# Editing a minibinder against a DUF1573 domain-containing protein from Cytophagales

Target sequence: MKKVLFTFLISLFALAVNAQDAAGPVITFAENTYEFGDIHQGDVVEHTFKFTNTGDAPLVVTNVTTTCGCTAPKWPKEPIAPGDEGQILVKFNSRGKRGVQNKPITVYSNAKSTTRISITTNVLVDNN

Starting binder sequence: SMIKKILKKLIKITYKIAKEKYKNEEELKLAFKKLERLEEILENKDSPLAYIAVAYIIHQILA

Predicted structure:
Amino acid sequence: MKKVLFTFLISLFALAVNAQDAAGPVITFAENTYEFGDIHQGDVVEHTFKFTNTGDAPLVVTNVTTTCGCTAPKWPKEPIAPGDEGQILVKFNSRGKRGVQNKPITVYSNAKSTTRISITTNVLVDNN
Amino acid sequence: SMIKKILKKLIKITYKIAKEKYKNEEELKLAFKKLERLEEILENKDSPLAYIAVAYIIHQILA
């Protein structure tokens, strides 16, 4: 009885999800670019990009890629319900870097479009 | 749970269907990456949200 009722409820939910084709999951970032400003060579800086699932279906971040190992992203592994927030932590290690740095970060999810965010900084070398 | 077992079976079937559906290698790679993520979700989560997300993404791949 309870198993049959539970299976029926899951089937009804699956049908409702299939009929719901308007928005789907939508990943909306509060900001797309963060400027660290001037930092000193060797500094490790970090910033948290907040996003909201502004759609009407569960959002899953499937991967986050960067252009170099100097930039290390961390992202939530669990699904994000409609209306809920998630965070992407980005660390940047400036050792061996100098001058203006612009580091793109690509966020992959089950939303229709891929999102790009970025960090920028100017790495100062004290003996120059 | 029974739902978790059903969803794991659906993921295996979805792998097979995706191989037939996606002729473009890049599209197939993306579909497989999503399926791998769903397997991870089911191994680590036992929640209604997790089950709904798995079912929804399976639908997205098959649609």

All structures and binding changes here come from a computational model's assessment of each variant's interface, and none is measured.

## Step 1. What does p.Gln60Lys do in the binder's third helix?

Prediction: The edit is expected to reduce affinity, so the starting design stays. Binder Gln60 hydrogen-bonds to both the backbone and side chain of target Asn110. The lysine variant cannot be placed reliably, perhaps because lysine lacks glutamine's ability to both donate and accept hydrogen bonds.

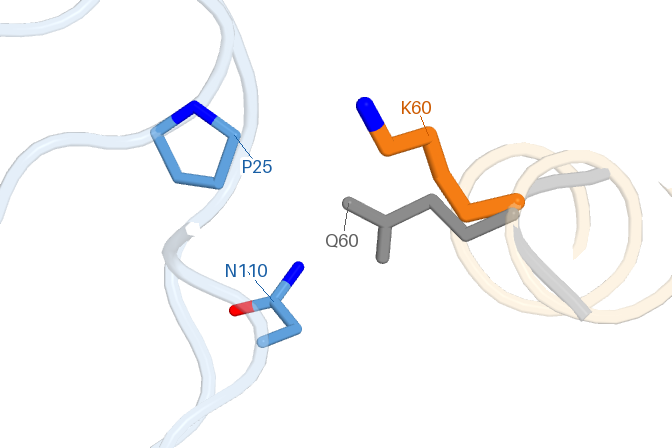
The p.Gln60Lys variant is laid onto the earlier pose, with the old side chain gray, the new one orange, and target Pro25 and Asn110 blue. The close-ups each come from a single predicted structure, whose polar contacts are dashed; the text goes by what most predictions agree on, which may be fewer bonds.

## Step 2. How does p.Ile41Phe in helix 2 affect binding?

Prediction: The modelled interaction gets weaker. Binder Ile41 rests against Val60 and Pro79 in the target's loops. Phenylalanine is also hydrophobic, but its ring may be too bulky here; its actual placement is uncertain.

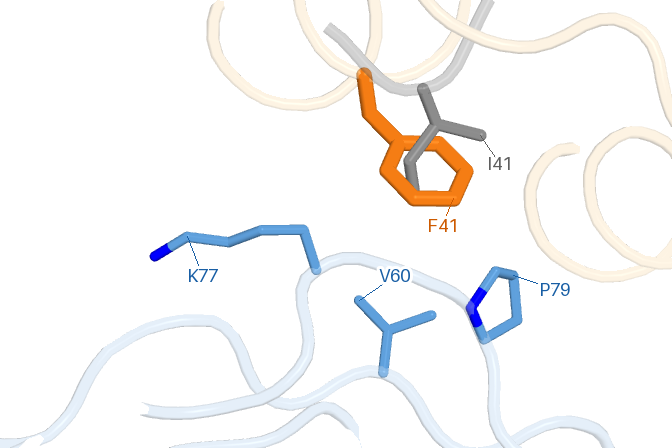
The edit p.Ile41Phe is shown with target Val60, Lys77 and Pro79.

## Step 3. What follows from p.Tyr56Met in helix 3?

Prediction: This edit is predicted to weaken binding. Binder Tyr56 lies against target Pro25 and Ala57, whereas the variant has no dependable binding geometry. Aromatic rings pair well with proline, and flexible methionine may be a poor substitute.

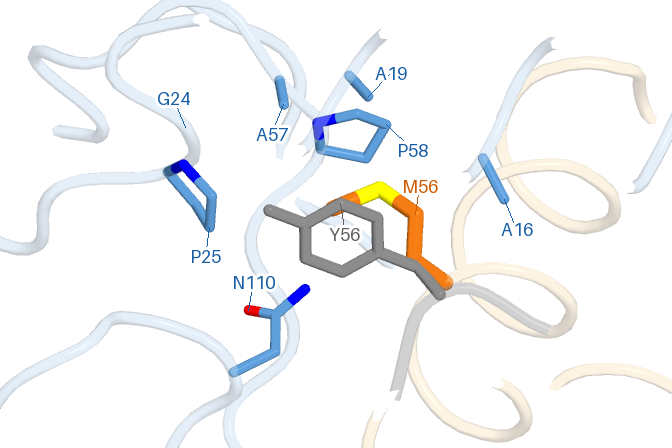
Target residues around p.Tyr56Met include Pro25, Ala57 and Pro58.

## Step 4. What is the effect of p.Ala31Ile/p.Leu49Lys/p.Ile52Lys?

Prediction: The predicted effect is negative. In binder helix 3, Leu49 covers target Pro58, Pro79 and Ala81, and Ile52 also meets Pro58; binder Ala31 in helix 2 has no steady contact. Two lysines may suit this nonpolar patch poorly, but the new arrangement is unresolved and no single edit can be blamed.

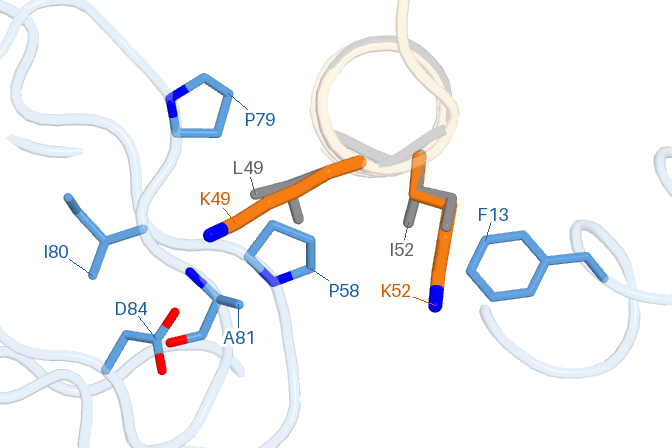
The edits p.Leu49Lys/p.Ile52Lys are overlaid on the earlier pose near target Pro58, Pro79 and Ala81.

## Step 5. How does p.Tyr56Gln fare?

Prediction: It is predicted to be deleterious. Glutamine replaces the binder ring that meets target Pro25 and Ala57, and the model no longer settles on a complex. A polar amide probably offers those residues too little nonpolar surface.

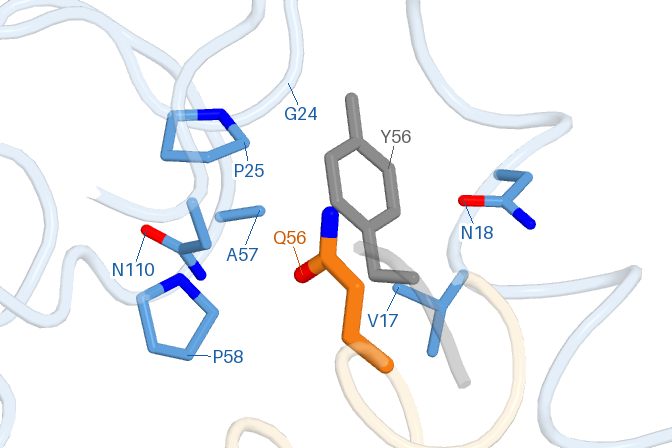
The edit p.Tyr56Gln appears with target Gly24, Pro25, Ala57 and Pro58.

## Step 6. Does p.Leu62Val change the interaction?

Prediction: The edit is predicted to be neutral and is not kept. Binder Leu62, near the end of helix 3, has no consistent partner, and valine only grazes target Phe6 and Ile10. Binder Leu10 and Ile13 now meet target Phe6, and binder His59 meets target Ala14, but these contacts outside the main site bring no evident gain.

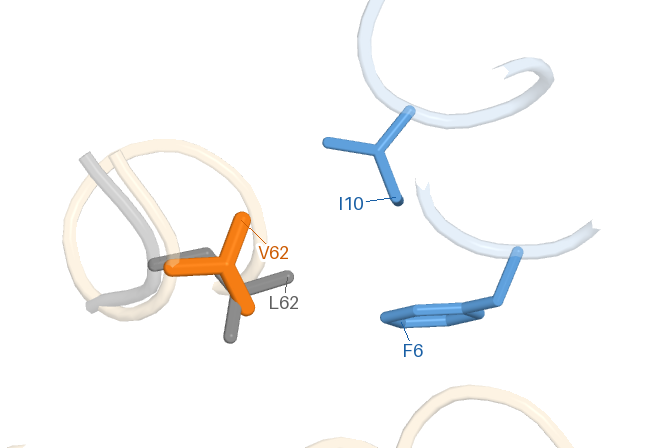
For p.Leu62Val, the old binder is laid onto the new pose beside target Phe6 and Ile10.

## Step 7. What happens with p.Ile41Glu?

Prediction: Affinity is expected to fall. A carboxylate replaces the binder's hydrophobic contact with target Val60 and Pro79. The resulting geometry is uncertain, but burying a charge against these nonpolar residues would probably be costly.

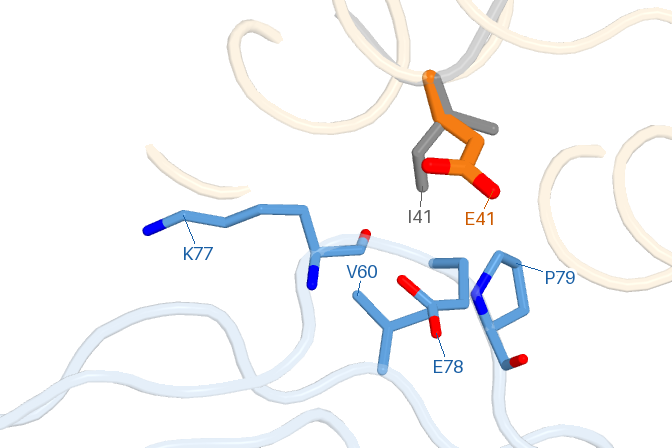
The p.Ile41Glu variant is overlaid on the earlier pose with target Val60, Lys77, Glu78 and Pro79.

## Step 8. What does p.Ile52Met do?

Prediction: The modelled interaction stays about the same, and the starting design remains the best design so far. Binder Ile52 sits against target Pro58, which methionine only brushes, while binder Ala55 picks up target Phe13. Close packing at position 52 may therefore matter little.

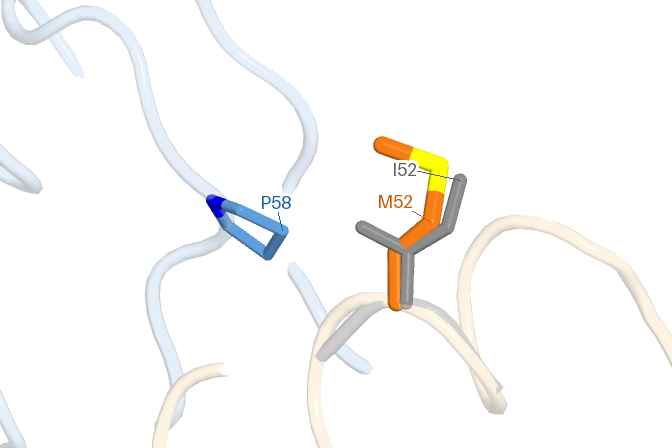
The old binder is laid onto the p.Ile52Met pose beside target Pro58.

## Step 9. How does p.Leu49Tyr/p.Ile52Lys/p.Ala53Val compare?

Prediction: The combination is predicted to weaken binding. All three original binder residues touch target Pro58, and Leu49 and Ala53 also meet target Pro79. Added bulk or charge could disturb this cluster, but without a reliable structure or separate edits, the cause stays open.

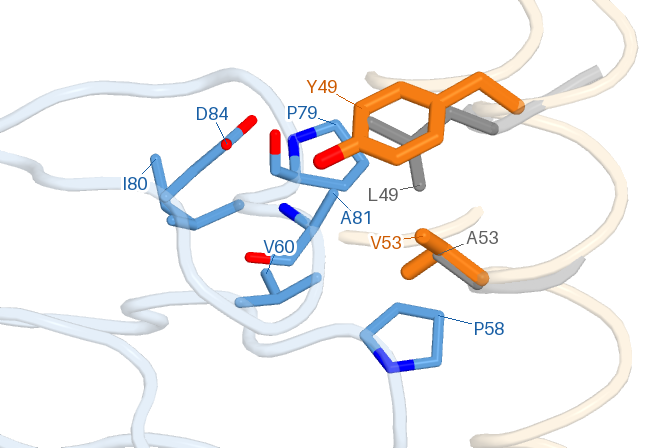
The edits p.Leu49Tyr/p.Ala53Val are superimposed on the earlier pose near target Pro58, Val60 and Pro79.

## Step 10. What is the outcome of p.Ala53Tyr?

Prediction: This edit is expected to reduce affinity. The methyl group of binder Ala53 fits against target Pro58 and Pro79. Tyrosine plausibly needs more room than these rigid residues allow, although the variant's position is too uncertain to confirm a clash.

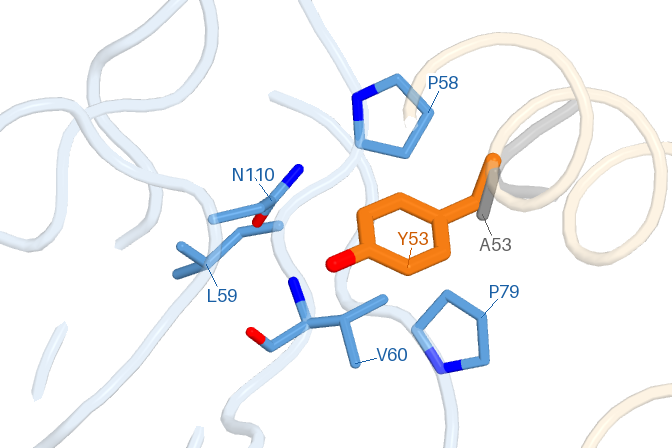
The p.Ala53Tyr variant is laid onto the earlier pose with target Pro58, Val60 and Pro79.

## Step 11. What comes of p.Lys34Ser/p.Arg37Trp/p.Tyr56Leu?

Prediction: The modelled interaction weakens. In binder helix 2, Lys34 skims target Thr62 and Ser109, while Arg37 leans on target Thr62 and Lys77 and hydrogen-bonds to the latter's backbone. No convincing complex emerges for the variant. Losing that arginine or the ring of binder Tyr56 could each contribute.

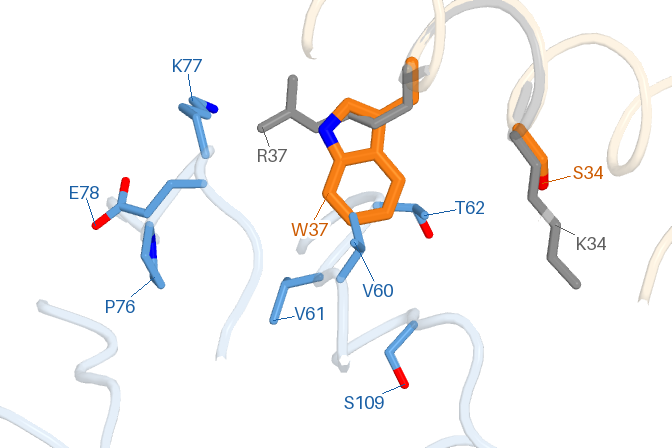
The edits p.Lys34Ser/p.Arg37Trp are overlaid on the earlier pose near target Thr62, Lys77 and Ser109.

## Step 12. How does the binder respond to p.Tyr56Thr?

Prediction: The predicted effect is negative. Threonine may be too short to span target Pro25 and Ala57 as binder Tyr56 does, and it favors helices less. The model leaves its contacts undetermined.

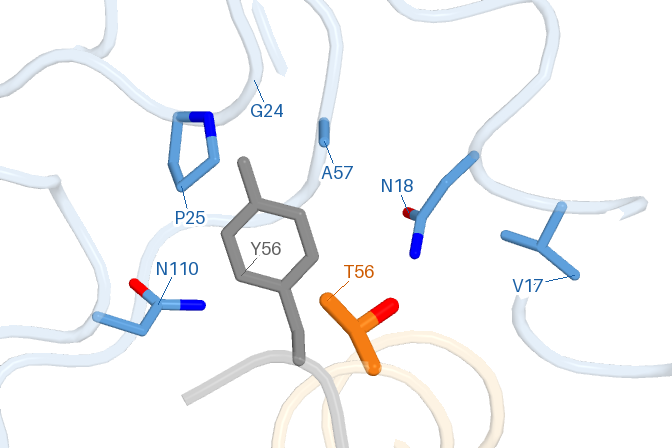
The edit p.Tyr56Thr is drawn with target Gly24, Pro25 and Ala57.

## Step 13. What does p.Arg37Met/p.Ala53Phe/p.His59Arg do?

Prediction: Together these edits are predicted to be deleterious, so the starting design still stands. Methionine cannot reproduce binder Arg37's hydrogen bond to the target Lys77 backbone, and phenylalanine may crowd target Pro58 and Pro79. Binder His59 has no regular contact to lose. The variant docks ambiguously, and the effects cannot be separated.

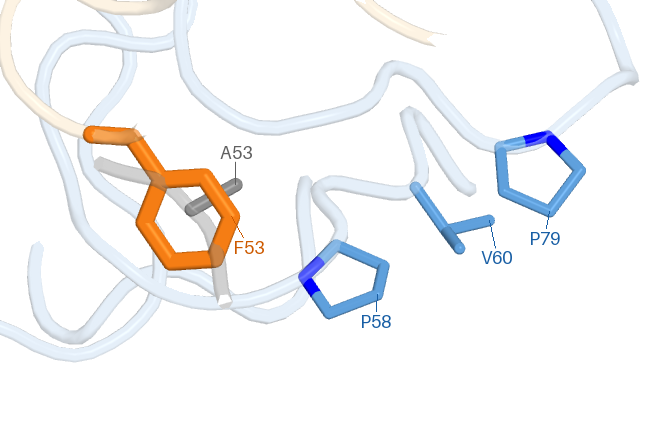
The edit p.Ala53Phe is shown with target Pro58, Val60 and Pro79.

## Step 14. How does p.Lys33Met in helix 2 fare?

Prediction: It is expected to enhance affinity greatly, and this variant becomes the best design so far. Binder Lys33 has no stable contact, whereas methionine lies against Thr62, Asn63 and Tyr108 on the target's strands. Binder Lys34 also gains contact with target Asn110. An uncharged, flexible side chain probably settles against the tyrosine ring more readily than lysine, extending the interface.

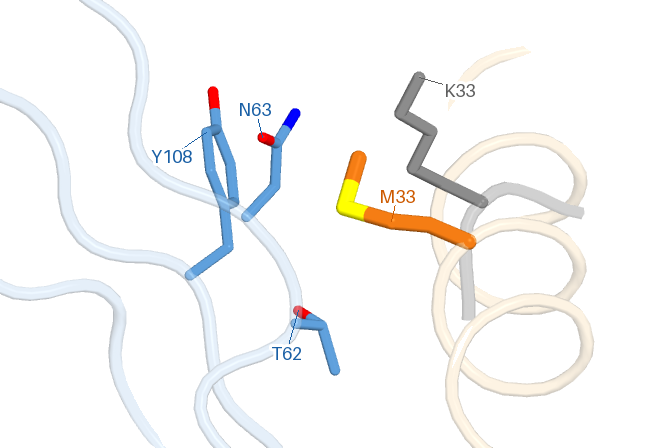
Target Thr62, Asn63 and Tyr108 are drawn around p.Lys33Met.

## Step 15. What is the effect of p.Ile57Thr in helix 3?

Prediction: The modelled interaction gets stronger, and the edit is carried forward with Met33. Binder Ile57 presses against target Val60 and Asn110; threonine instead hydrogen-bonds to Asn110. Binder Gln60 trades its bond to that asparagine's side chain for packing, while keeping the backbone bond. A small hydroxyl-bearing residue seems to suit the target's amide better than a hydrocarbon does.

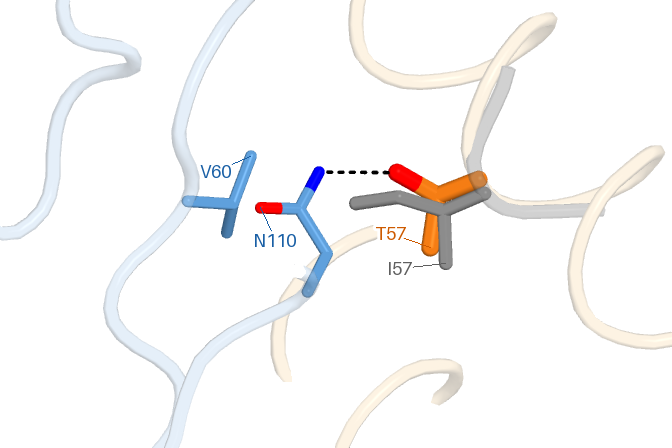
The edit p.Ile57Thr appears beside target Val60 and Asn110.

## Step 16. What happens with p.Tyr56Arg?

Prediction: The edit is predicted to weaken binding sharply, so binder Tyr56 stays. Arginine keeps contact with target Ala57 but leaves Pro25, reaching target Ala16 and Ala19 and hydrogen-bonding to the Ala16 backbone. Binder Lys34 also loses target Asn110. The new contacts apparently cannot replace an aromatic ring against proline, consistent with the other replacements at this position.

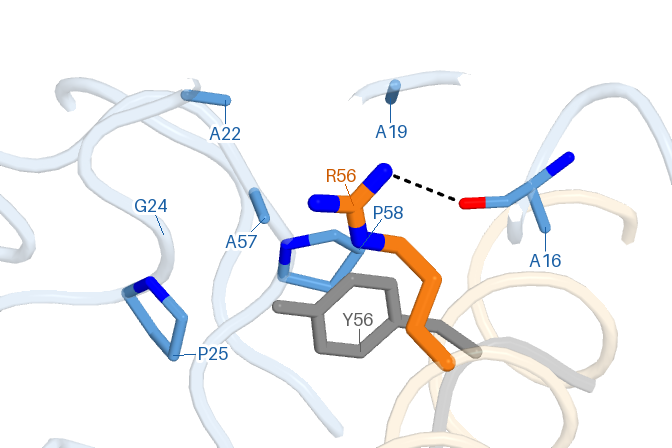
The edit p.Tyr56Arg is shown with target Ala16, Ala19, Pro25 and Ala57.

## Step 17. How does p.Leu49Phe/p.Ile52Glu/p.His59Ile compare?

Prediction: The set is predicted to be beneficial, and all three edits join the best design so far. Binder Phe49 retains leucine's contacts with target Pro58, Pro79 and Ala81 and adds Ile80. Binder Glu52 still meets target Pro58, and position 59 remains without a steady partner. Broader coverage by the ring is a plausible reason, but no variant isolates it.

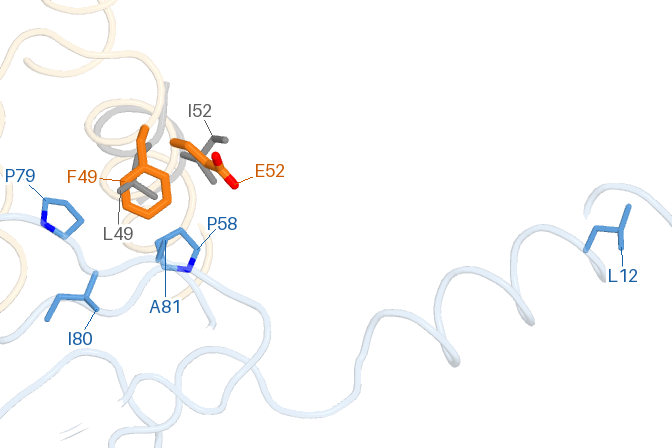
The edits p.Leu49Phe/p.Ile52Glu appear with target Pro58, Pro79, Ile80 and Ala81.

## Step 18. What follows from p.Met33Glu/p.Lys34Ser/p.Phe49Gln?

Prediction: The predicted effect is strongly negative, and none of these edits is kept. Binder Glu33 hydrogen-bonds to target Asn63 but gives up methionine's packing on the strands. Binder Ser34 only grazes target Thr62, where lysine rests against both Thr62 and Asn110. Binder Gln49 holds only target Ala81. Lost packing on both helices probably outweighs the new bond, though each edit's share is unknown.

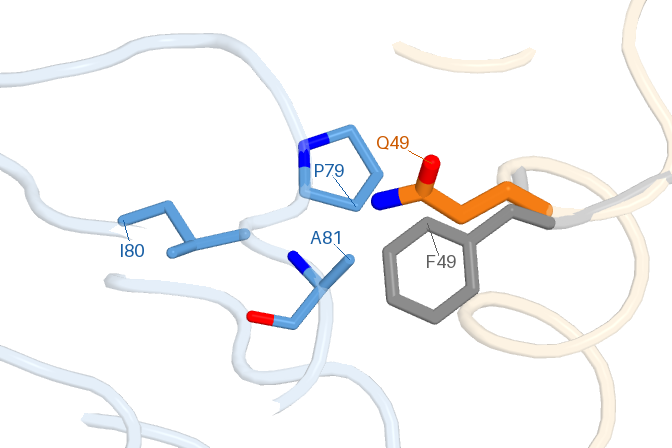
For p.Phe49Gln, the old binder is laid onto the new pose near target Pro79, Ile80 and Ala81.

## Which design ranks highest overall?

The design from step 17 carries p.Lys33Met/p.Leu49Phe/p.Ile52Glu/p.Ile57Thr/p.His59Ile. It is predicted to bind far more strongly than the starting design, and its interface is modelled with confidence.

Final binder sequence: SMIKKILKKLIKITYKIAKEKYKNEEELKLAFMKLERLEEILENKDSPFAYEAVAYTIIQILA

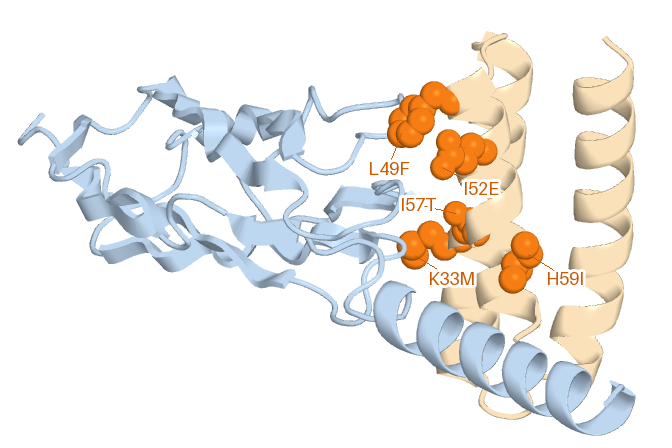
The whole final complex shows the target in pale blue and the binder in pale orange, with side chains that differ from the start as orange spheres.

## What does this target want from a binder?

On helix 2, the predictions favor an uncharged, hydrophobic Met33 against target Thr62, Asn63 and Tyr108, the single edit with the largest expected gain. Binder Leu30 also touches Tyr108, and a medium-sized aliphatic Ile41 suits target Val60 and Pro79. Long basic binder residues complete this side, though none is tested alone: Lys34 reaches target Thr62 and Asn110, Arg37 bonds to the target Lys77 backbone, and Lys45, in the following loop, forms a salt bridge with target Glu78.

On helix 3, they favor nonpolar cover for the target's prolines: a hydrophobic residue such as Phe49 and a small Ala53 against target Pro58 and Pro79, and an aromatic Tyr56 against target Pro25 and Ala57. Neutral polar Thr57 and Gln60 supply hydrogen bonds to target Asn110. Binder position 52 appears more tolerant, although both combinations with lysine there are predicted to bind less well.

The predictions argue against a ring or a negative charge at binder position 41, bulk at 53, nonaromatic replacements at 56 and lysine at 60. They also disfavor charge at 33 and, on the evidence of combined edits only, strongly polar side chains at 49.